# Variants of a minibinder against elongation factor P hydroxylase

The target was elongation factor P hydroxylase from Gammaproteobacteria.

Target sequence: MLTDVGDTSRHDCRDLIQLFDQTFSESHATRLCGGAEEPLYAPGPPHRIWFTRNYYASALHEVAHWCVAGPQRRQQEDYGYWYAPDGRTEAQQVAFERVEVRPQALEWLFSRAAGWRFRPSADNLAAGLGPSESFKRAIHQQVHCFCREGVSRRVHAFLAALVAFYGTAESVESLLVETRFAWEDVA

Starting minibinder: SEEERRAEIRALFFKFLDAGPATKDIKELIAIMENPGLSTEEKLIKVRAYVEDFFANNPPGDRD

All structures and binding outcomes described here were computational predictions, and none was measured.

## E34R and F54A

The variant combining E34R in helix 2 with F54A in helix 3 was predicted to be strongly deleterious. In the starting design, E34 had packed against and hydrogen-bonded to target T89, while F54 only grazed target Q72. No reliable complex was obtained, so the effects of reversing a charge and removing an aromatic ring could not be separated. The starting design remained the parent.

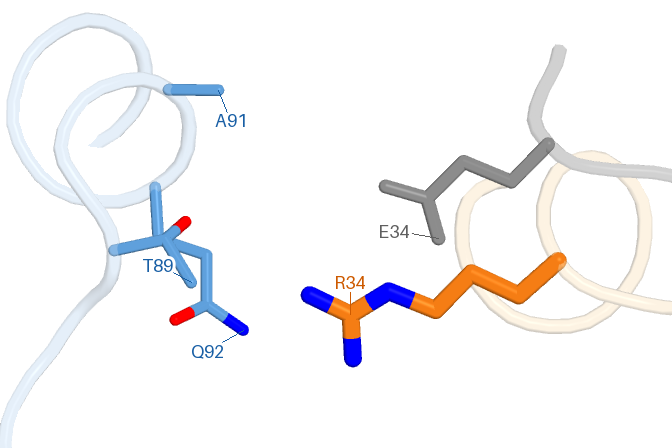
Binder replacement E34R near target T89, A91 and Q92, with the old side chain gray, the new one orange and target residues blue. The close-ups each come from a single predicted structure, whose polar contacts are dashed; the description keeps to bonds found in a majority of the models.

## N57H and R63K

With N57H in helix 3 and R63K in the C-terminal loop, the variant outperformed the parent in silico. Position 57 still only brushed target Q72, and position 63 kept its backbone-to-backbone hydrogen bond with target R153, so the contacts did not explain the gain. Both replacements were carried forward.

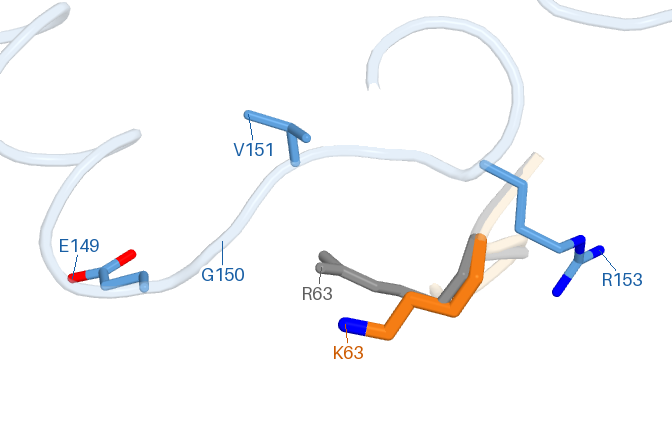
Binder replacement R63K beside target E149, G150, V151 and R153.

## T23W and I30K

The helix 2 replacements T23W and I30K were expected to reduce affinity greatly. T23 had hydrogen-bonded to target D78 and G80 and rested against target Y81 and W82, while I30 lay against target A91 and Q92. The variant could not be placed with confidence. Losing the hydroxyl or putting a charge at a packing position may have contributed, and neither replacement was kept.

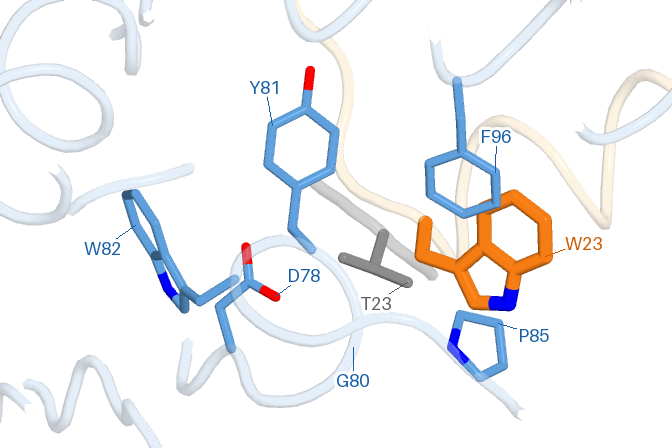
Binder replacement T23W with target D78, G80, Y81 and W82.

## A22S

A22S, in the loop preceding helix 2, was inferior by the score and was dropped. Serine packed against target R73 as alanine had, but binder N58 lost its hydrogen bonding to target Q72. The more polar side chain may have shifted how the binder sat, although the local contacts showed no clear cause.

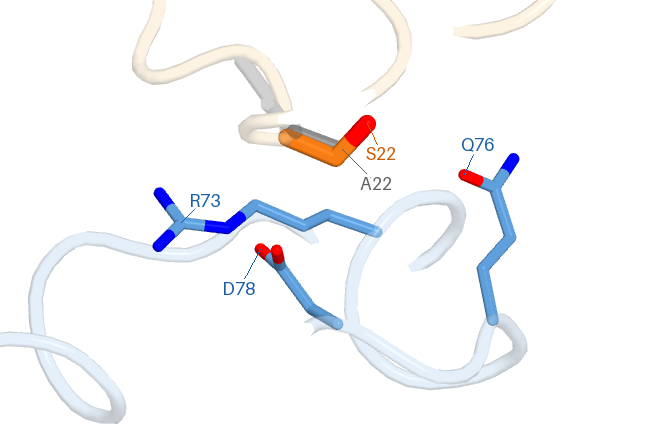
Binder replacement A22S near target R73, Q76 and D78.

## T23S and K27M

Pairing T23S with K27M in helix 2 was predicted to be beneficial. S23 retained the hydrogen bond to the target G80 backbone and the contact with target W82, but gave up threonine's bonding to target D78 and its other packing. M27 lay against W82, as lysine had, and also reached target Q92. An uncharged, flexible methionine plausibly suited this partly aromatic surface, though neither replacement was tested alone. This variant became the parent.

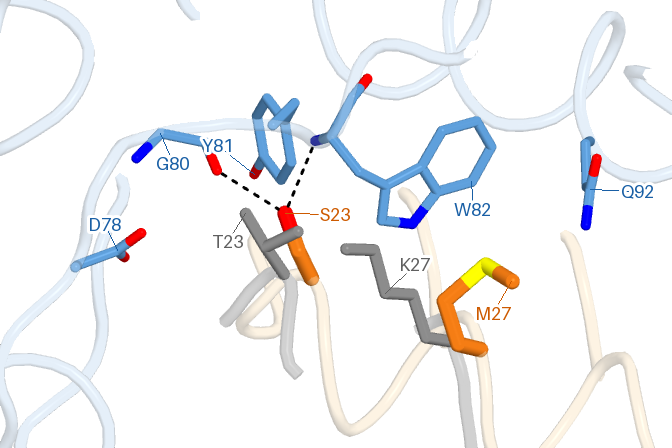
Binder replacements T23S and K27M with target D78, G80, Y81, W82 and Q92.

## N58H

The N58H variant, altered in the loop after helix 3, underperformed by a wide margin in silico. Asparagine had hydrogen-bonded to the side chain and backbone of target Q72, whereas histidine merely packed against that residue. The ring probably fitted this site less well than the compact amide, and N58 was retained.

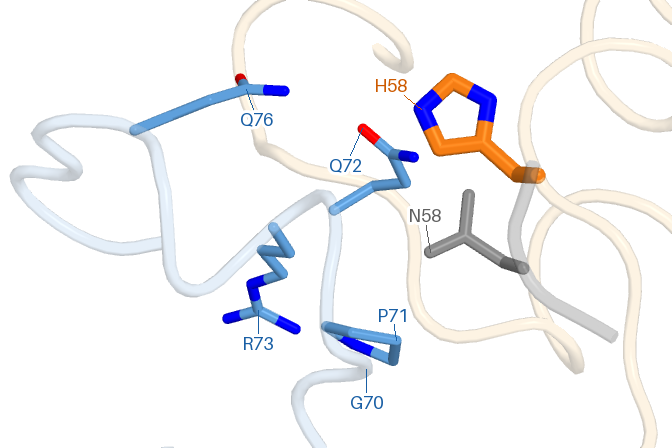
Binder replacement N58H beside target P71, Q72 and R73.

## K63Y

K63Y in the C-terminal loop was expected to reduce affinity and was not adopted. Lysine's backbone pairing with target R153 gave way to a backbone hydrogen bond to target R154, and the tyrosine settled against target A69, G70 and P71. Neighbouring binder D64 gained bonds involving backbone atoms but lost its salt bridge with target R74 and its side-chain bond to target H28. The new packing apparently did not make up for rearranging the tail.

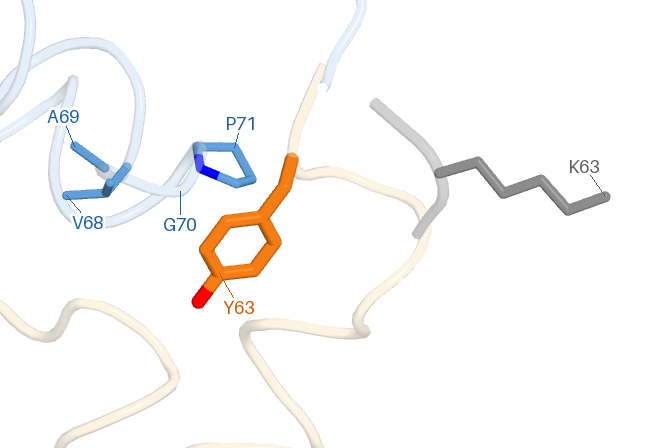
Binder replacement K63Y near target V68, A69, G70 and P71, with the old binder laid onto the new pose.

## P21L

P21L, in the loop between helices 1 and 2, was far inferior by the score. The proline backbone had hydrogen-bonded to target Y81, whereas leucine made only glancing contact with target R73 and Y81. Binder G20 also traded its hydrogen bond to R73 for one to target G70. Proline's rigid ring may have held the loop in a favorable shape, and it was kept.

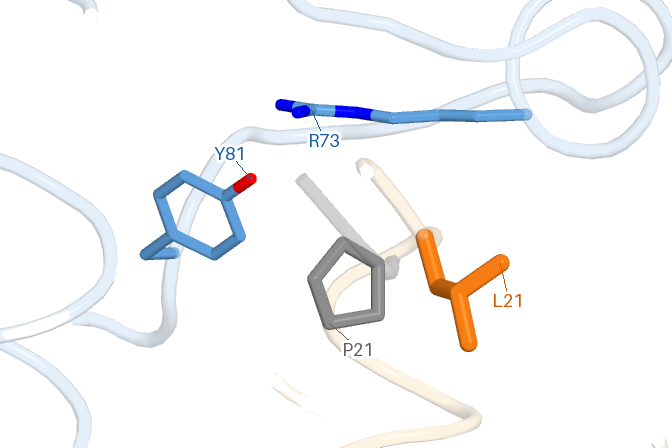
Binder replacement P21L with target R73 and Y81.

## S23Y and D64Y

Introducing S23Y in helix 2 and D64Y at the C-terminus was predicted to be highly deleterious. Y23 packed against target Y81 and W82 but lacked serine's bond to target G80. D64 had formed salt bridges with target R74 and R154 and a hydrogen bond with target H28, while Y64 only rested on target S152. Binder K63 also lost its pairing with target R153. Removing the carboxylate from this basic site was a likely contributor, and the parent was unchanged.

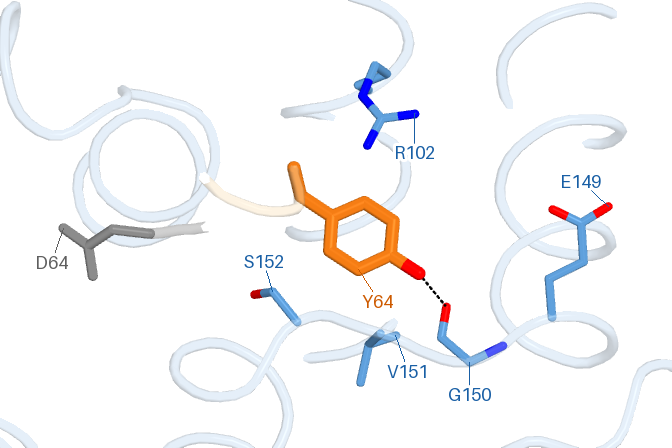
Binder replacement D64Y near target R102, V151 and S152, with the old binder superimposed on the new pose.

## A22G and K63S

The variant bearing the loop replacements A22G and K63S underperformed in silico and was set aside. Glycine lost most of alanine's contact with target R73. The S63 backbone bonded to target R74 and R154 instead of R153, and binder D64 lost its hydrogen bond to target H28. Either a looser loop or a shifted tail could have accounted for the result.

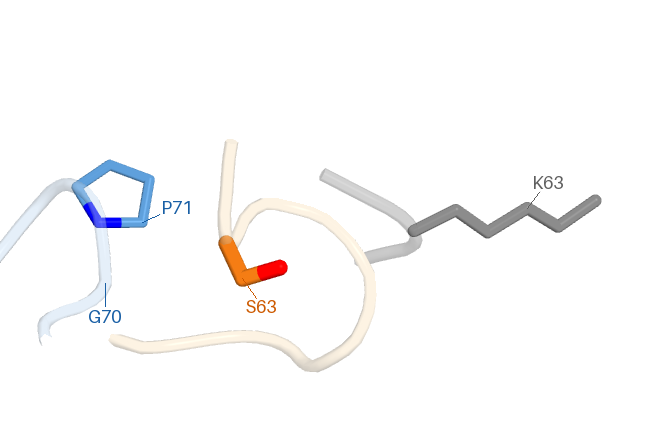
Binder replacement K63S near target G70 and P71, with the old binder overlaid on the new pose.

## A22S and D62Q

Together, the loop replacements A22S and D62Q were expected to reduce affinity sharply. S22 stayed against target R73 and added a hydrogen bond to target Q76. D62 had skimmed target P71, whereas Q62 found no consistent partner. Binder P21 and N58 lost their hydrogen bonding to target Y81 and Q72, respectively. A22S had already been unfavorable alone in an earlier parent, but the share due to D62Q was unresolved. Neither was kept.

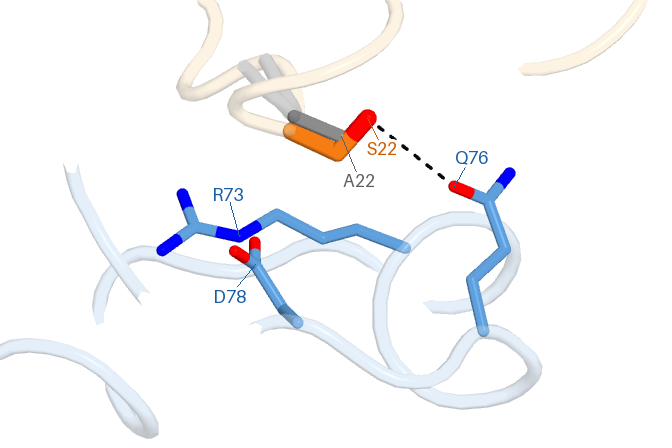
Binder replacement A22S with target R73, Q76 and D78.

## G20Y and S23Y

Combining G20Y in the loop after helix 1 with S23Y in helix 2 was predicted to be neutral, so the parent stood. Y20 preserved the backbone bond to target R73 and added packing against target V68, V99 and R102. Y23 remained against target W82, exchanging the bond to target G80 for a backbone bond to target D78. Binder P21 and N58 again lost their hydrogen bonding to the target. Gains and losses may have balanced, and a large ring at position 23 appeared tolerable in this setting.

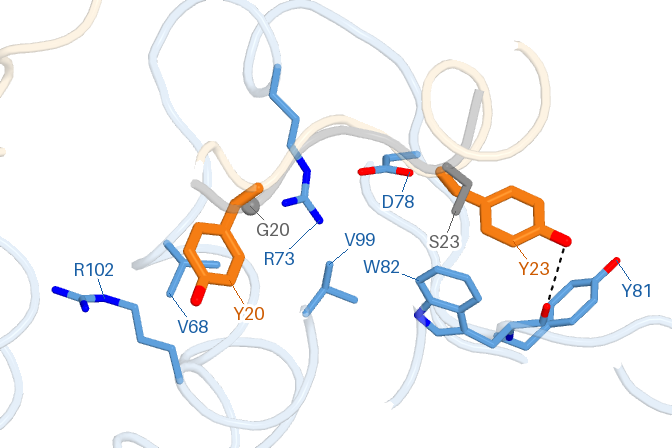
Binder replacements G20Y and S23Y among target V68, R73, D78, W82, V99 and R102.

## G20Q

The single loop replacement G20Q was expected to enhance affinity and was carried forward. Glutamine kept the backbone bond to target R73, packed against target V68 and hydrogen-bonded to the target V99 backbone. Its length and amide tip probably let it use a surface that glycine could not reach. Elsewhere, binder S23 gained hydrogen bonding to target D78, while binder F13, P21 and N58 lost contacts with target A95, Y81 and the Q72 backbone, respectively.

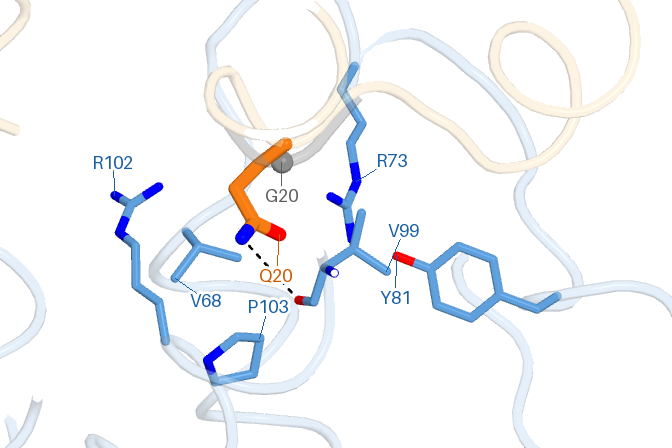
Binder replacement G20Q with target V68, R73, V99 and R102.

## S23W and D64Y

The variant with S23W in helix 2 and terminal D64Y was markedly inferior by the score. W23 exchanged serine's bonds to target D78 and G80 for packing against target Y81, Q92 and A95 and a bond to the target Y83 backbone. Y64 again lay on target S152, without aspartate's links to target H28, R74 and R154. The lost charge pairing was once more a plausible cause, though it was not isolated. The parent was retained.

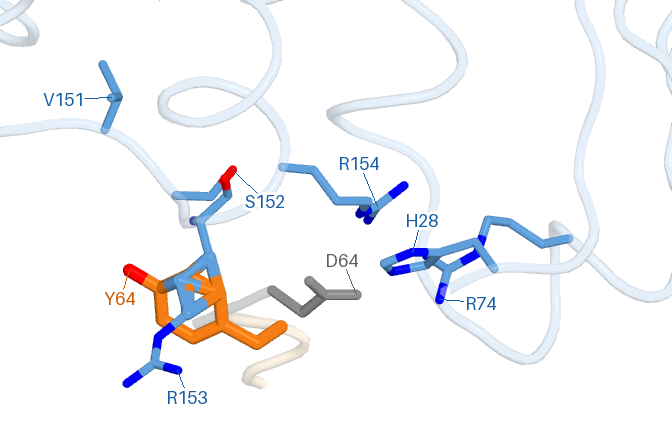
Binder replacement D64Y with target H28, R74, S152 and R154.

## I26G and D64Q

I26G in helix 2 with D64Q at the C-terminus was predicted to be deleterious, and neither was adopted. I26 had lightly touched target A95 and V99, and G26 only grazed target W82. Q64 lost aspartate's salt bridges and hydrogen bonds and scarcely reached target R153, with which binder K63 no longer paired. A neutral amide seemed a poor substitute for the carboxylate, although glycine may also have destabilized the helix.

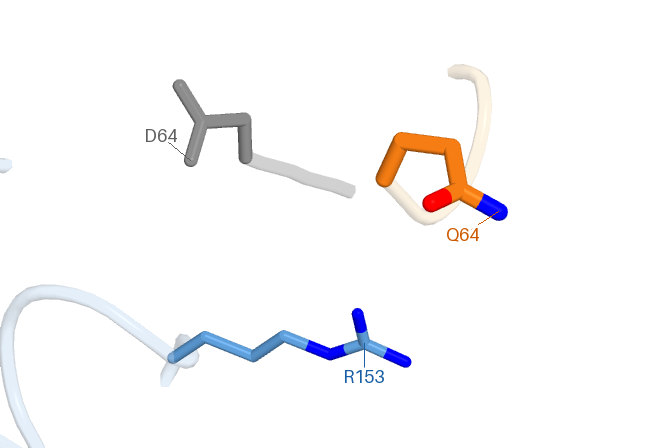
Binder replacement D64Q near target R153, with the old binder laid onto the new pose.

## The design with G20Q, T23S, K27M, N57H and R63K

The best design was the G20Q variant, which also carried T23S, K27M, N57H and R63K. It far outperformed the starting design in silico, and its interface was predicted with confidence.

Final sequence: SEEERRAEIRALFFKFLDAQPASKDIMELIAIMENPGLSTEEKLIKVRAYVEDFFAHNPPGDKD

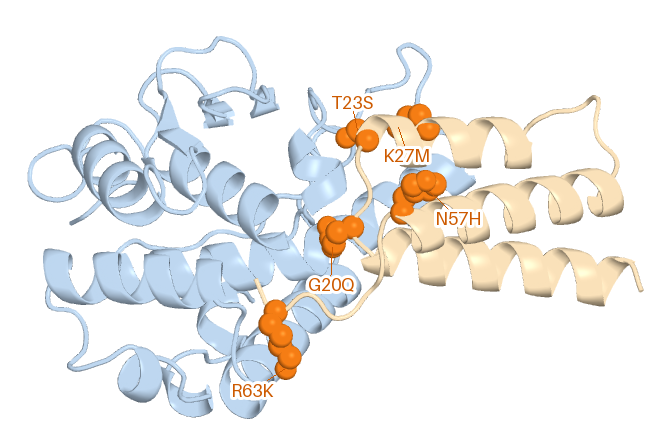
The final complex, with the target pale blue, the binder pale orange and side chains that differ from the start as orange spheres.

## What the predictions favored

The predictions favored aspartate at binder position 64, facing target H28, R74 and R154, with lysine at 63 pairing through its backbone with target R153. Around the first loop, they favored glutamine at 20 reaching target V68 and V99, proline at 21, and alanine at 22 against target R73. Serine at 23, bonded to target D78 and G80, was favored jointly with methionine at 27. Asparagine was preferred to histidine at 58, even though it only packed against target Q72 in the final model.

The helices supplied the rest of the modelled interface. Nonpolar binder F14 and L17 covered target V94, A95, R98 and V99, and acidic D18 paired with R98, although these positions were never varied. Binder I30 packed against target A91 and Q92, and binder E34 hydrogen-bonded to target T89.

The predictions argued against leucine at binder position 21, serine at 22, histidine at 58 and tyrosine at 63. On the evidence of paired replacements only, they also disfavored tryptophan at 23, positive charge at 30 or 34, glycine at 22 or 26, and loss of the acidic side chain at 64.